# Side-chain replacements in a nanobody against a *Dielma fastidiosa* PTS IIA component

The target was the PTS system N-acetylgalactosamine-specific IIA component/PTS system mannose-specific IIA component from *Dielma fastidiosa*.

Target sequence: MANLLIVSHGNLAKEMTATARMIMGDFEGVHVLGLQADDHIETFYEKIKKECEQASDGLLILTDLAGGSPFIQASRCYYDMFERKTIEVVTGTNLAIVIECISQRAYKNVHELKELALSVGAGSIKSFEINKEVK

Starting nanobody (VHH), numbered sequentially along the chain: EVQLVESGGGVVQPGGSLRLSCAASGFFFAYYLMSWVRQAPGKGPEWVSAISGLLGTTYYADSVKGRFTISRDNSKNTLYLQMNSLRPEDTALYYCAKDKPTGKPHSYDISSQGTLVTVSS

A model of the two together, with the target as the first chain:
Amino acid sequence: MANLLIVSHGNLAKEMTATARMIMGDFEGVHVLGLQADDHIETFYEKIKKECEQASDGLLILTDLAGGSPFIQASRCYYDMFERKTIEVVTGTNLAIVIECISQRAYKNVHELKELALSVGAGSIKSFEINKEVK
Amino acid sequence: EVQLVESGGGVVQPGGSLRLSCAASGFFFAYYLMSWVRQAPGKGPEWVSAISGLLGTTYYADSVKGRFTISRDNSKNTLYLQMNSLRPEDTALYYCAKDKPTGKPHSYDISSQGTLVTVSS
Repeated sequence: MANLLIVSHGNLAKEMTATARMIMGDFEGVHVLGLQADDHIETFYEKIKKECEQASDGLLILTDLAGGSPFIQASRCYYDMFERKTIEVVTGTNLAIVIECISQRAYKNVHELKELALSVGAGSIKSFEINKEVK
Repeated sequence: EVQLVESGGGVVQPGGSLRLSCAASGFFFAYYLMSWVRQAPGKGPEWVSAISGLLGTTYYADSVKGRFTISRDNSKNTLYLQMNSLRPEDTALYYCAKDKPTGKPHSYDISSQGTLVTVSS
């Protein structure tokens, strides 16, 4: 029963979670943090750290952009706490990742959820194609 | 309104096969983890199998692994359970269920009639 923490620039984490709730119905243990333009980065880090401290059954942190401050600060929390807290960090989050992690977290530990997130990320981005190939 | 209608049950001999179907409506079927649950006479509900919405990741109870196959067709809003090598112990009323995203396994409400599977000679 891992918690999820979605950390993004601006309101993206909030809006992805609201959309997931519209699609899937209500759920617990999914928290959001958004970095706003005028936020102090150390205050933002402390907010992520607080979520890591409060997670008793593990935490999967989902961030929006590789190399962005949400990812950097979440990774910093991982390094500070991995010896005493079960934490995983994934970047490049889209709505499919959020939905699948919420639906499957009852059947997976945090490390398995990380692998799920990576698998969904790779498989969820598709192009429309007309498959009229004759066999 | 969420509706789940099971079909495909019947009477088979031990070692036989059946395919159950569940027609779903009233929700975004493709995004929900779906389960099969069975209830034998005089027993409590037993979770059988689950399948995730987007990737189709499958999960099975140990008692049915290797014999049962869960699948889904998101274009038809339909969940399936292929049951092979049936045993008398598989005799039960079978329900499909929409899993709630609570973070706890087996979080579902059963509000349908189910479909009866009887395995006997």

All structures and changes in binding described here were predicted by computation, and none was measured.

## Round 1: F28V and H106Y

The binder was altered by F28V and H106Y, where F28 had rested against target I23 and H106 had only grazed target Y107. Its predicted grip on the target was thereby loosened.

The variant could not be placed reliably, leaving its contacts unknown. Valine may have been too short to reach I23, but either replacement could have been responsible.

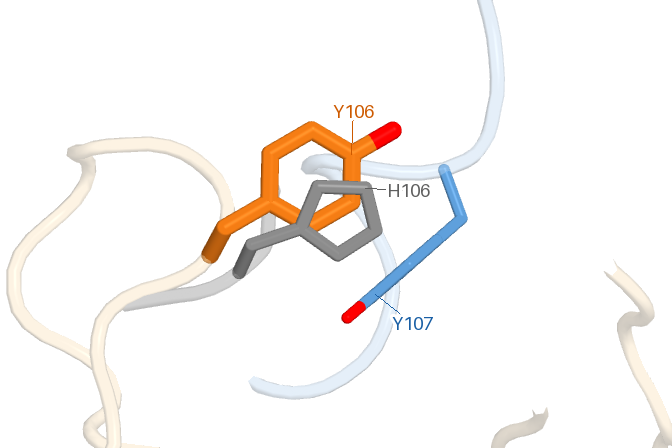
Binder H106Y beside target Y107, with the old side chain in gray, the new one in orange and the target in blue. These views use one predicted model apiece and draw its polar contacts as dashes; a bond that most other predictions lack is treated as absent in the text.

## Round 2: L33I

Binder L33 lay against target S103 and Y107. L33I was evaluated for its effect on binding, and the computed call was unfavorable.

No dependable model of the complex emerged. Isoleucine matches leucine in size and hydrophobicity but branches closer to the backbone, so shape was the likely problem.

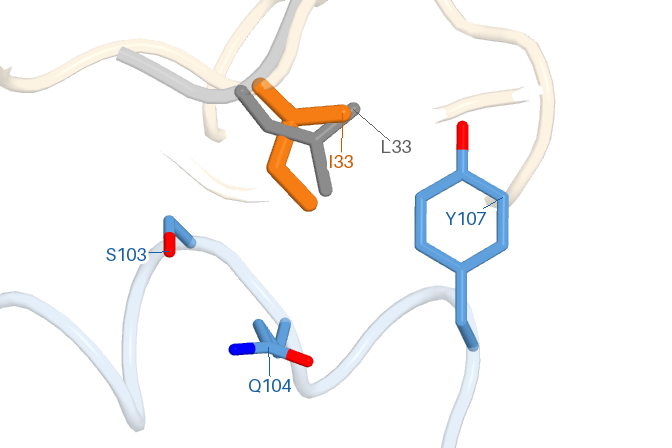
Binder L33I with target S103, Q104 and Y107.

## Round 3: P101V and K104D

Binder P101 sat against target M24 and F27, its backbone hydrogen-bonded to target R105, while binder K104 merely brushed target A106. The predicted outcome of P101V with K104D for engagement of the target was a loss.

The variant's position was too uncertain to interpret. Removing the proline may have relaxed the loop, although the charge reversal at 104 could also have contributed.

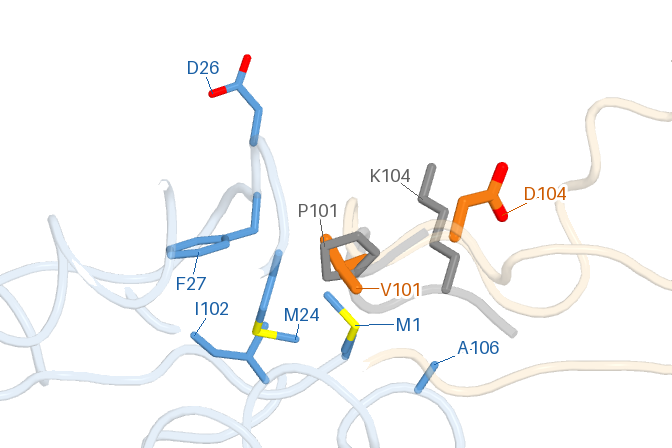
Binder P101V and K104D with target residues including M24, F27 and A106.

## Round 4: S52T

Binder S52 lay close against target Q104 and hydrogen-bonded to it. According to the prediction, S52T probably impaired binding.

There were no trustworthy new contacts to inspect. Threonine retains the hydroxyl and adds a methyl group, which suggested that this position had little spare room.

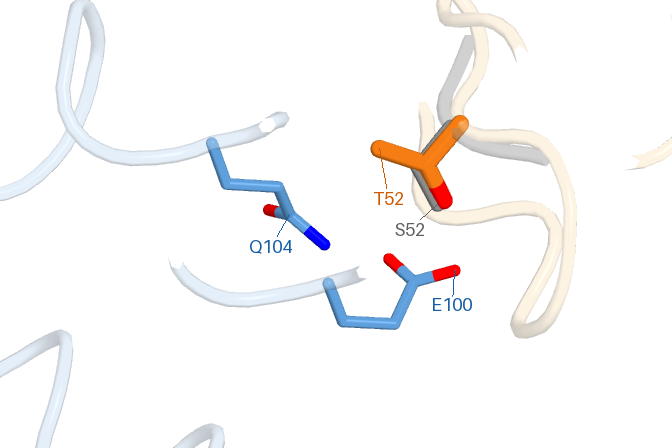
Binder S52T with target E100 and Q104.

## Round 5: G103W

Binder G103 made only glancing contact with target M1, R105 and A106. The short version for G103W was that worse binding was expected.

The model did not settle on a convincing arrangement. The loop may have needed glycine's backbone freedom, or lacked space for an indole ring.

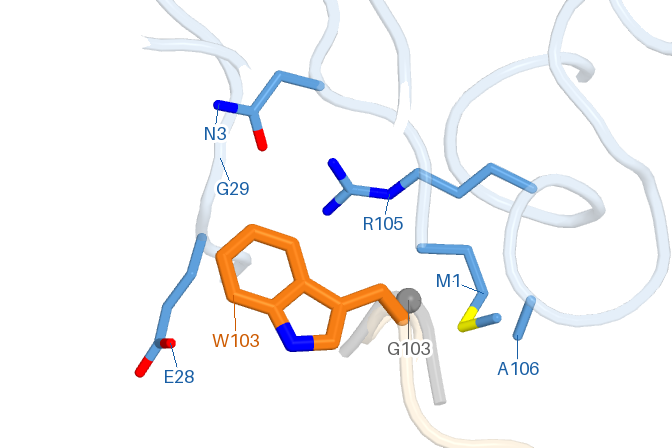
Binder G103W with target residues including M1, R105 and A106.

## Round 6: S52Y

S52Y put an aromatic ring in place of the binder serine that hydrogen-bonded to target Q104. Predicted affinity decreased relative to the parent.

The tyrosine's contacts could not be assigned with confidence. Taken with S52T, the result suggested that a hydroxyl alone was insufficient and that serine's small size mattered.

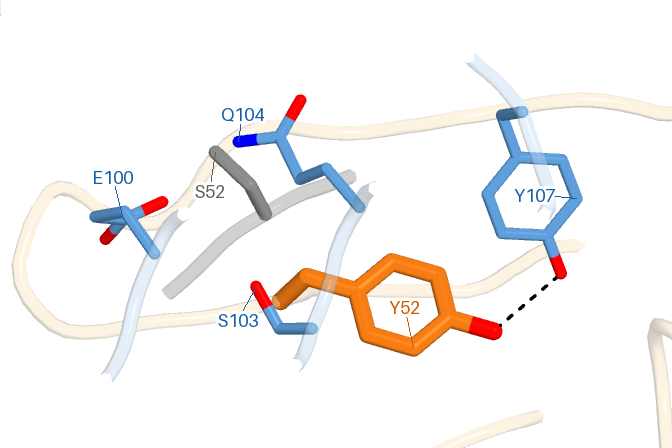
Binder S52Y with target E100, S103, Q104 and Y107.

## Round 7: T102Q and G103Y

The binder was altered by T102Q and G103Y, where T102 had just reached target R105 and G103 had skimmed target M1, R105 and A106. Its modelled grip slackened.

No reliable binding geometry was obtained. A second aromatic replacement of G103 faring poorly fitted a preference for glycine, but the effect of T102Q was not separated.

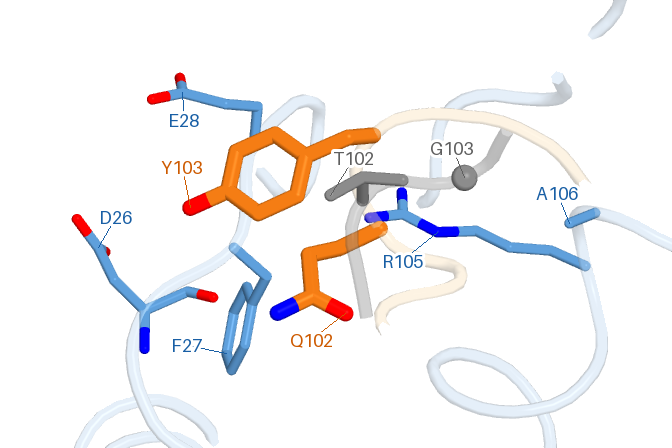
Binder G103Y and T102Q, overlaid on the parent's pose, with target D26, F27, E28, R105 and A106.

## Round 8: P101E

P101E replaced the binder proline that leaned on target M24 and F27 and made a backbone hydrogen bond to target R105. The call on its predicted binding was unfavorable.

The pose was uncertain, but this time position 101 had changed alone. Glutamate and the earlier valine differ greatly in polarity, yet both lack proline's ring, so its shape or rigidity probably mattered. The starting design remained the parent.

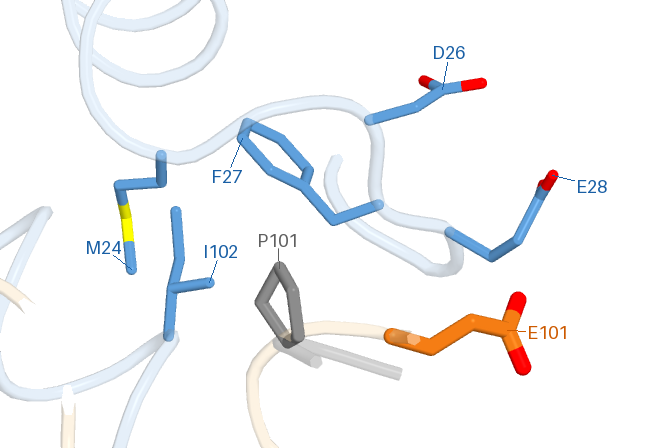
Binder P101E, overlaid on the parent's pose, with target M24, D26, F27, E28 and I102.

## Round 9: Y32N

Binder Y32 pressed against target I23 and M24 and hydrogen-bonded to the backbone of both. The outcome of Y32N for predicted engagement was a large improvement, and the variant became the parent.

N32 kept only a hydrogen bond to the I23 backbone, but contacts appeared elsewhere. Binder W47 met target Y107, binder S52 gained a hydrogen bond to target E100, and binder T57 settled against target Q104. The compact amide may have let the nanobody seat better along the helix carrying E100 and Q104. The tyrosine's richer local contacts had apparently come at a cost to the overall fit.

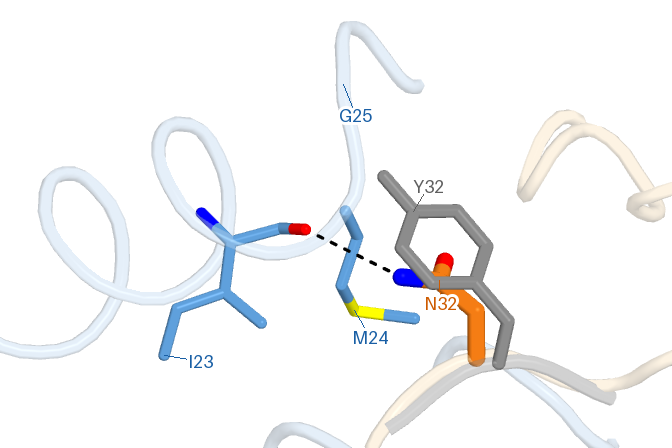
Binder Y32N with target I23, M24 and G25.

## Round 10: F28L and T102W

Binder F28 rested on target I23, and binder T102 lightly touched target E28 and R105. F28L with T102W was predicted to impair binding severely.

L28 still met I23, while W102 lay against target F27 and E28 and hydrogen-bonded to the backbone of target D26. However, the hydrogen bonds from binder N32 to the I23 backbone and from binder S52 to target E100 disappeared. The pair may have shifted the nanobody out of register, though neither replacement could be blamed individually.

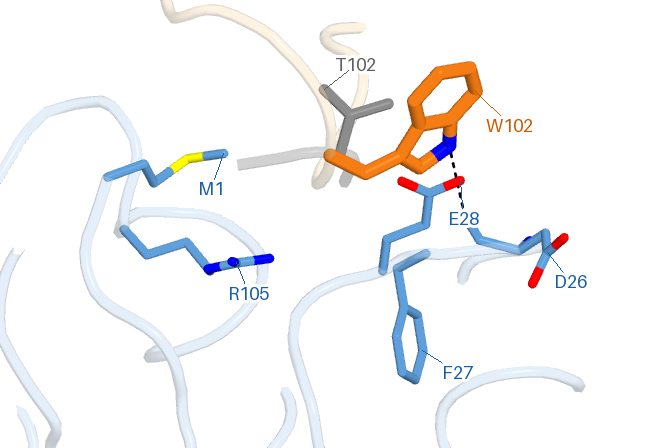
Binder T102W with target M1, D26, F27, E28 and R105.

## Round 11: L55A and T57D

Binder L55 contacted target V120, and binder T57 lay against target Q104. In short, L55A with T57D was expected to bind better, and both replacements were carried forward.

A55 gave up the V120 contact and made a backbone hydrogen bond to target E100. D57 stayed against Q104, added a hydrogen bond to it and formed a salt bridge with target K108. A carboxylate suits a site offering an amide and a lysine, which plausibly explained the gain, but the smaller residue at 55 may also have helped.

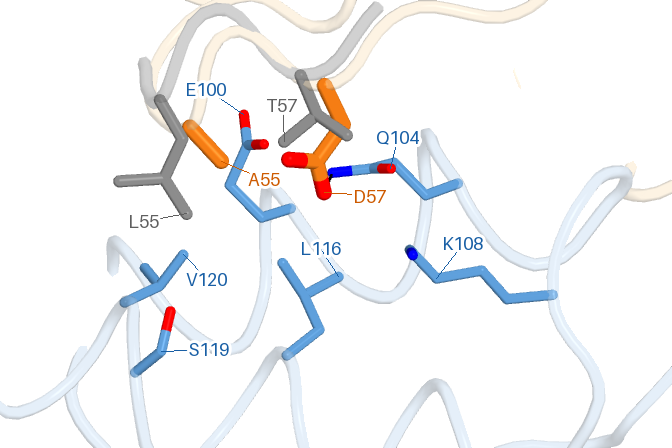
Binder L55A and T57D with target residues including E100, Q104, K108 and V120.

## Round 12: Y59S

Y59S removed a binder ring that lay across target Q104 and Y107, along with its hydrogen bond to Q104. Computed affinity decreased sharply relative to the parent.

S59 scarcely reached Y107. Binder S52 also lost its hydrogen bond to Q104, and binder D57 its close packing there. New contacts from binder L33, A50 and L54 to target Q104, Y107 and I99, respectively, did not compensate. The tyrosine probably helped organize the whole cluster around Q104, which serine was too short to do.

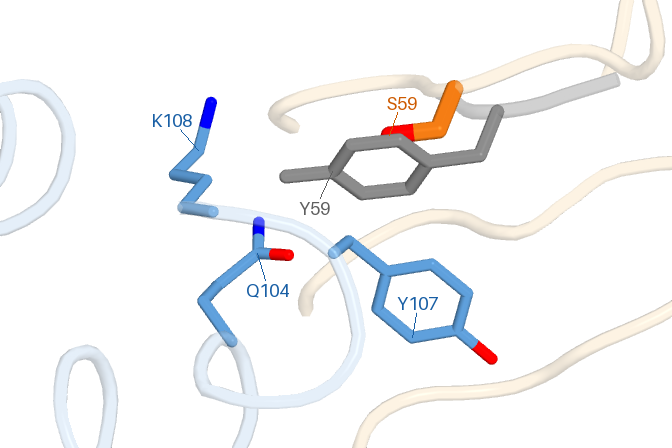
Binder Y59S with target Q104, Y107 and K108.

## Round 13: G53T

The binder was altered by G53T, at a glycine in marginal contact with target E100. Its predicted hold on the target was weakened.

T53 hydrogen-bonded to E100, but binder L54 no longer nestled against that residue and binder W47 lost target Y107. Making room for a branched side chain probably disturbed more than the new bond repaid.

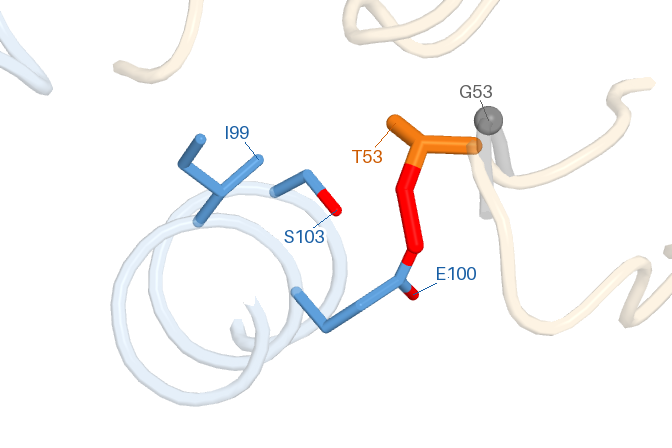
Binder G53T with target I99, E100 and S103.

## Round 14: L54P

Binder L54 lay against target A96 and E100, with a backbone hydrogen bond to E100. When L54P was evaluated, the prediction for binding was unfavorable.

P54 still touched E100 but lost A96 and the backbone bond, and binder S52 lost its own hydrogen bond to E100. Proline has no backbone NH to donate and less reach than leucine, and both shortcomings likely counted.

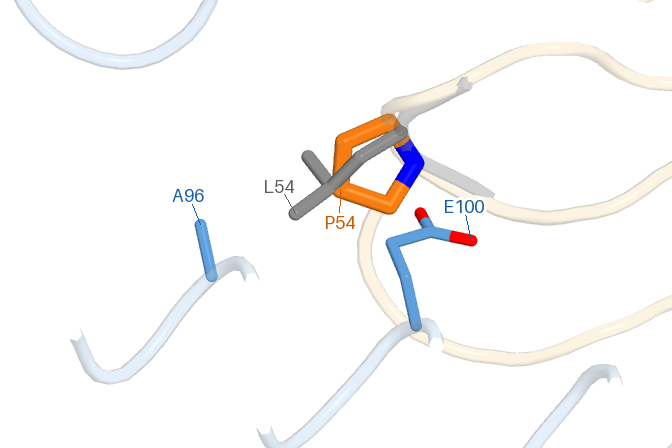
Binder L54P with target A96 and E100.

## Round 15: F28I and L33N

Binder F28 leaned on target I23, and binder L33 on target S103 and Y107. The modelled outcome of F28I with L33N was a loss of engagement.

I28 retained I23. N33 stayed against S103 and hydrogen-bonded to its backbone but let go of Y107, which binder A50 now contacted. Binder N32 lost its bond to the I23 backbone, as it had in the F28L variant. That recurrence hinted that phenylalanine helped position N32, although the polar residue at 33 could equally have caused the decline.

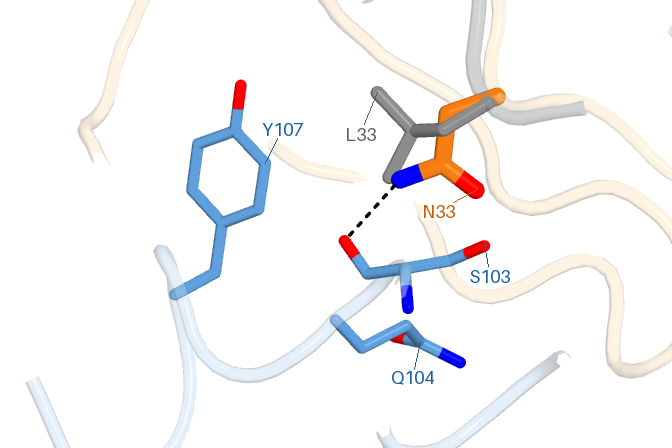
Binder L33N with target S103, Q104 and Y107.

## Round 16: K104L

Binder K104 only brushed target A106. K104L probably made no difference to predicted binding, and the parent was kept.

L104 touched A106 just as lightly. Exchanging a charged side chain for a hydrophobic one with so little effect suggested that neither contributed much to the interface.

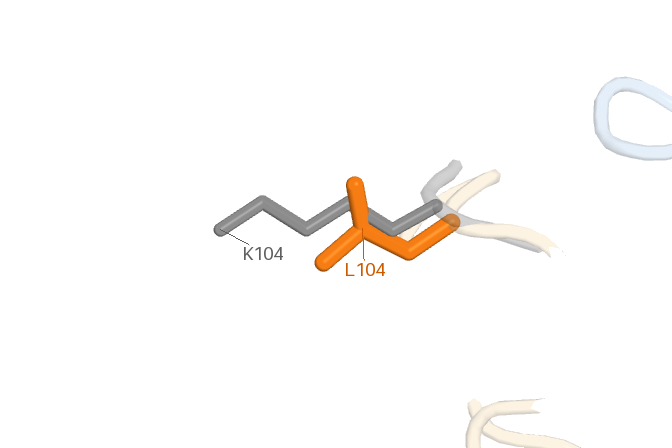
Binder K104L, with no target residue near enough to be drawn.

## Round 17: N32Y and P105K

N32Y restored tyrosine where binder N32 hydrogen-bonded to the backbone of target I23, and P105K replaced a binder proline that grazed target A106. Predicted affinity decreased relative to the parent.

Y32 bonded to the backbones of target I23 and M24 and rested against M24, while K105 lay along target A106 and Y107. Binder W47 lost Y107, and binder K98 lost its hydrogen bond to the M24 backbone. This agreed with the idea that tyrosine at 32 hindered seating elsewhere, though P105K may have shared the cost.

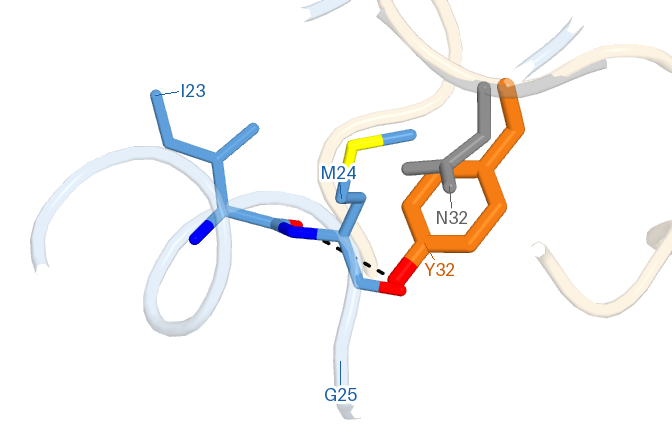
Binder N32Y with target I23, M24 and G25.

## The best-ranked design

The round 11 variant, carrying Y32N, L55A and T57D, ranked highest. Its predicted binding was far better than that of the starting design, and its interface was modelled with moderate confidence.

Final sequence: EVQLVESGGGVVQPGGSLRLSCAASGFFFAYNLMSWVRQAPGKGPEWVSAISGLAGDTYYADSVKGRFTISRDNSKNTLYLQMNSLRPEDTALYYCAKDKPTGKPHSYDISSQGTLVTVSS

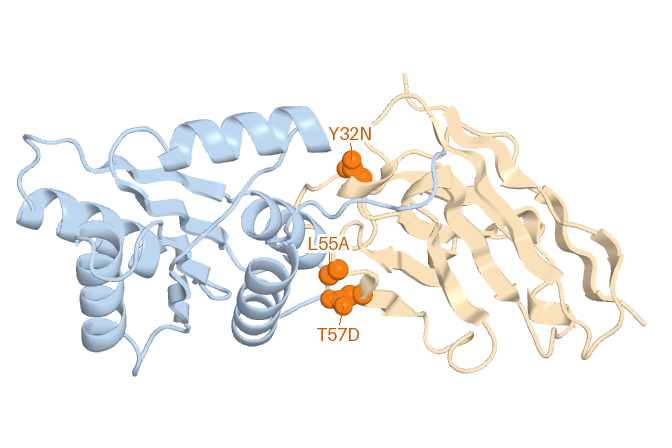
The whole final complex, with the target in pale blue, the binder in pale orange and the side chains of Y32N, L55A and T57D as orange spheres.

## What this target wants from a binder

The predictions favored a polar network around target E100, Q104 and K108, flanked by hydrophobic contacts. On the binder, that meant a small serine at 52, glycine at 53, a leucine at 54 with its backbone NH available, and especially tyrosine at 59. Alanine at 55 and an acidic residue at 57 were favored as a pair. Binder L33, W47, Y59 and H106 gathered around target Y107, and at 33 even isoleucine was a poorer substitute.

At target I23, M24 and F27, the predictions favored a compact asparagine at binder position 32 and proline at 101. Binder F28 and Y31 covered I23, and binder K98 bonded to the M24 backbone. Every variant lacking F28 ranked lower, although each carried a second replacement, and Y31, W47 and K98 were never varied.

The changes to avoid on the binder, by these predictions, were added bulk at 32, 52, 53 or 103, proline at 54, and loss of the ring at 59 or 101, while position 104 tolerated leucine. Extra contacts at a replaced residue were a poor guide, since several variants gained them, gave up others elsewhere and were predicted to bind less well.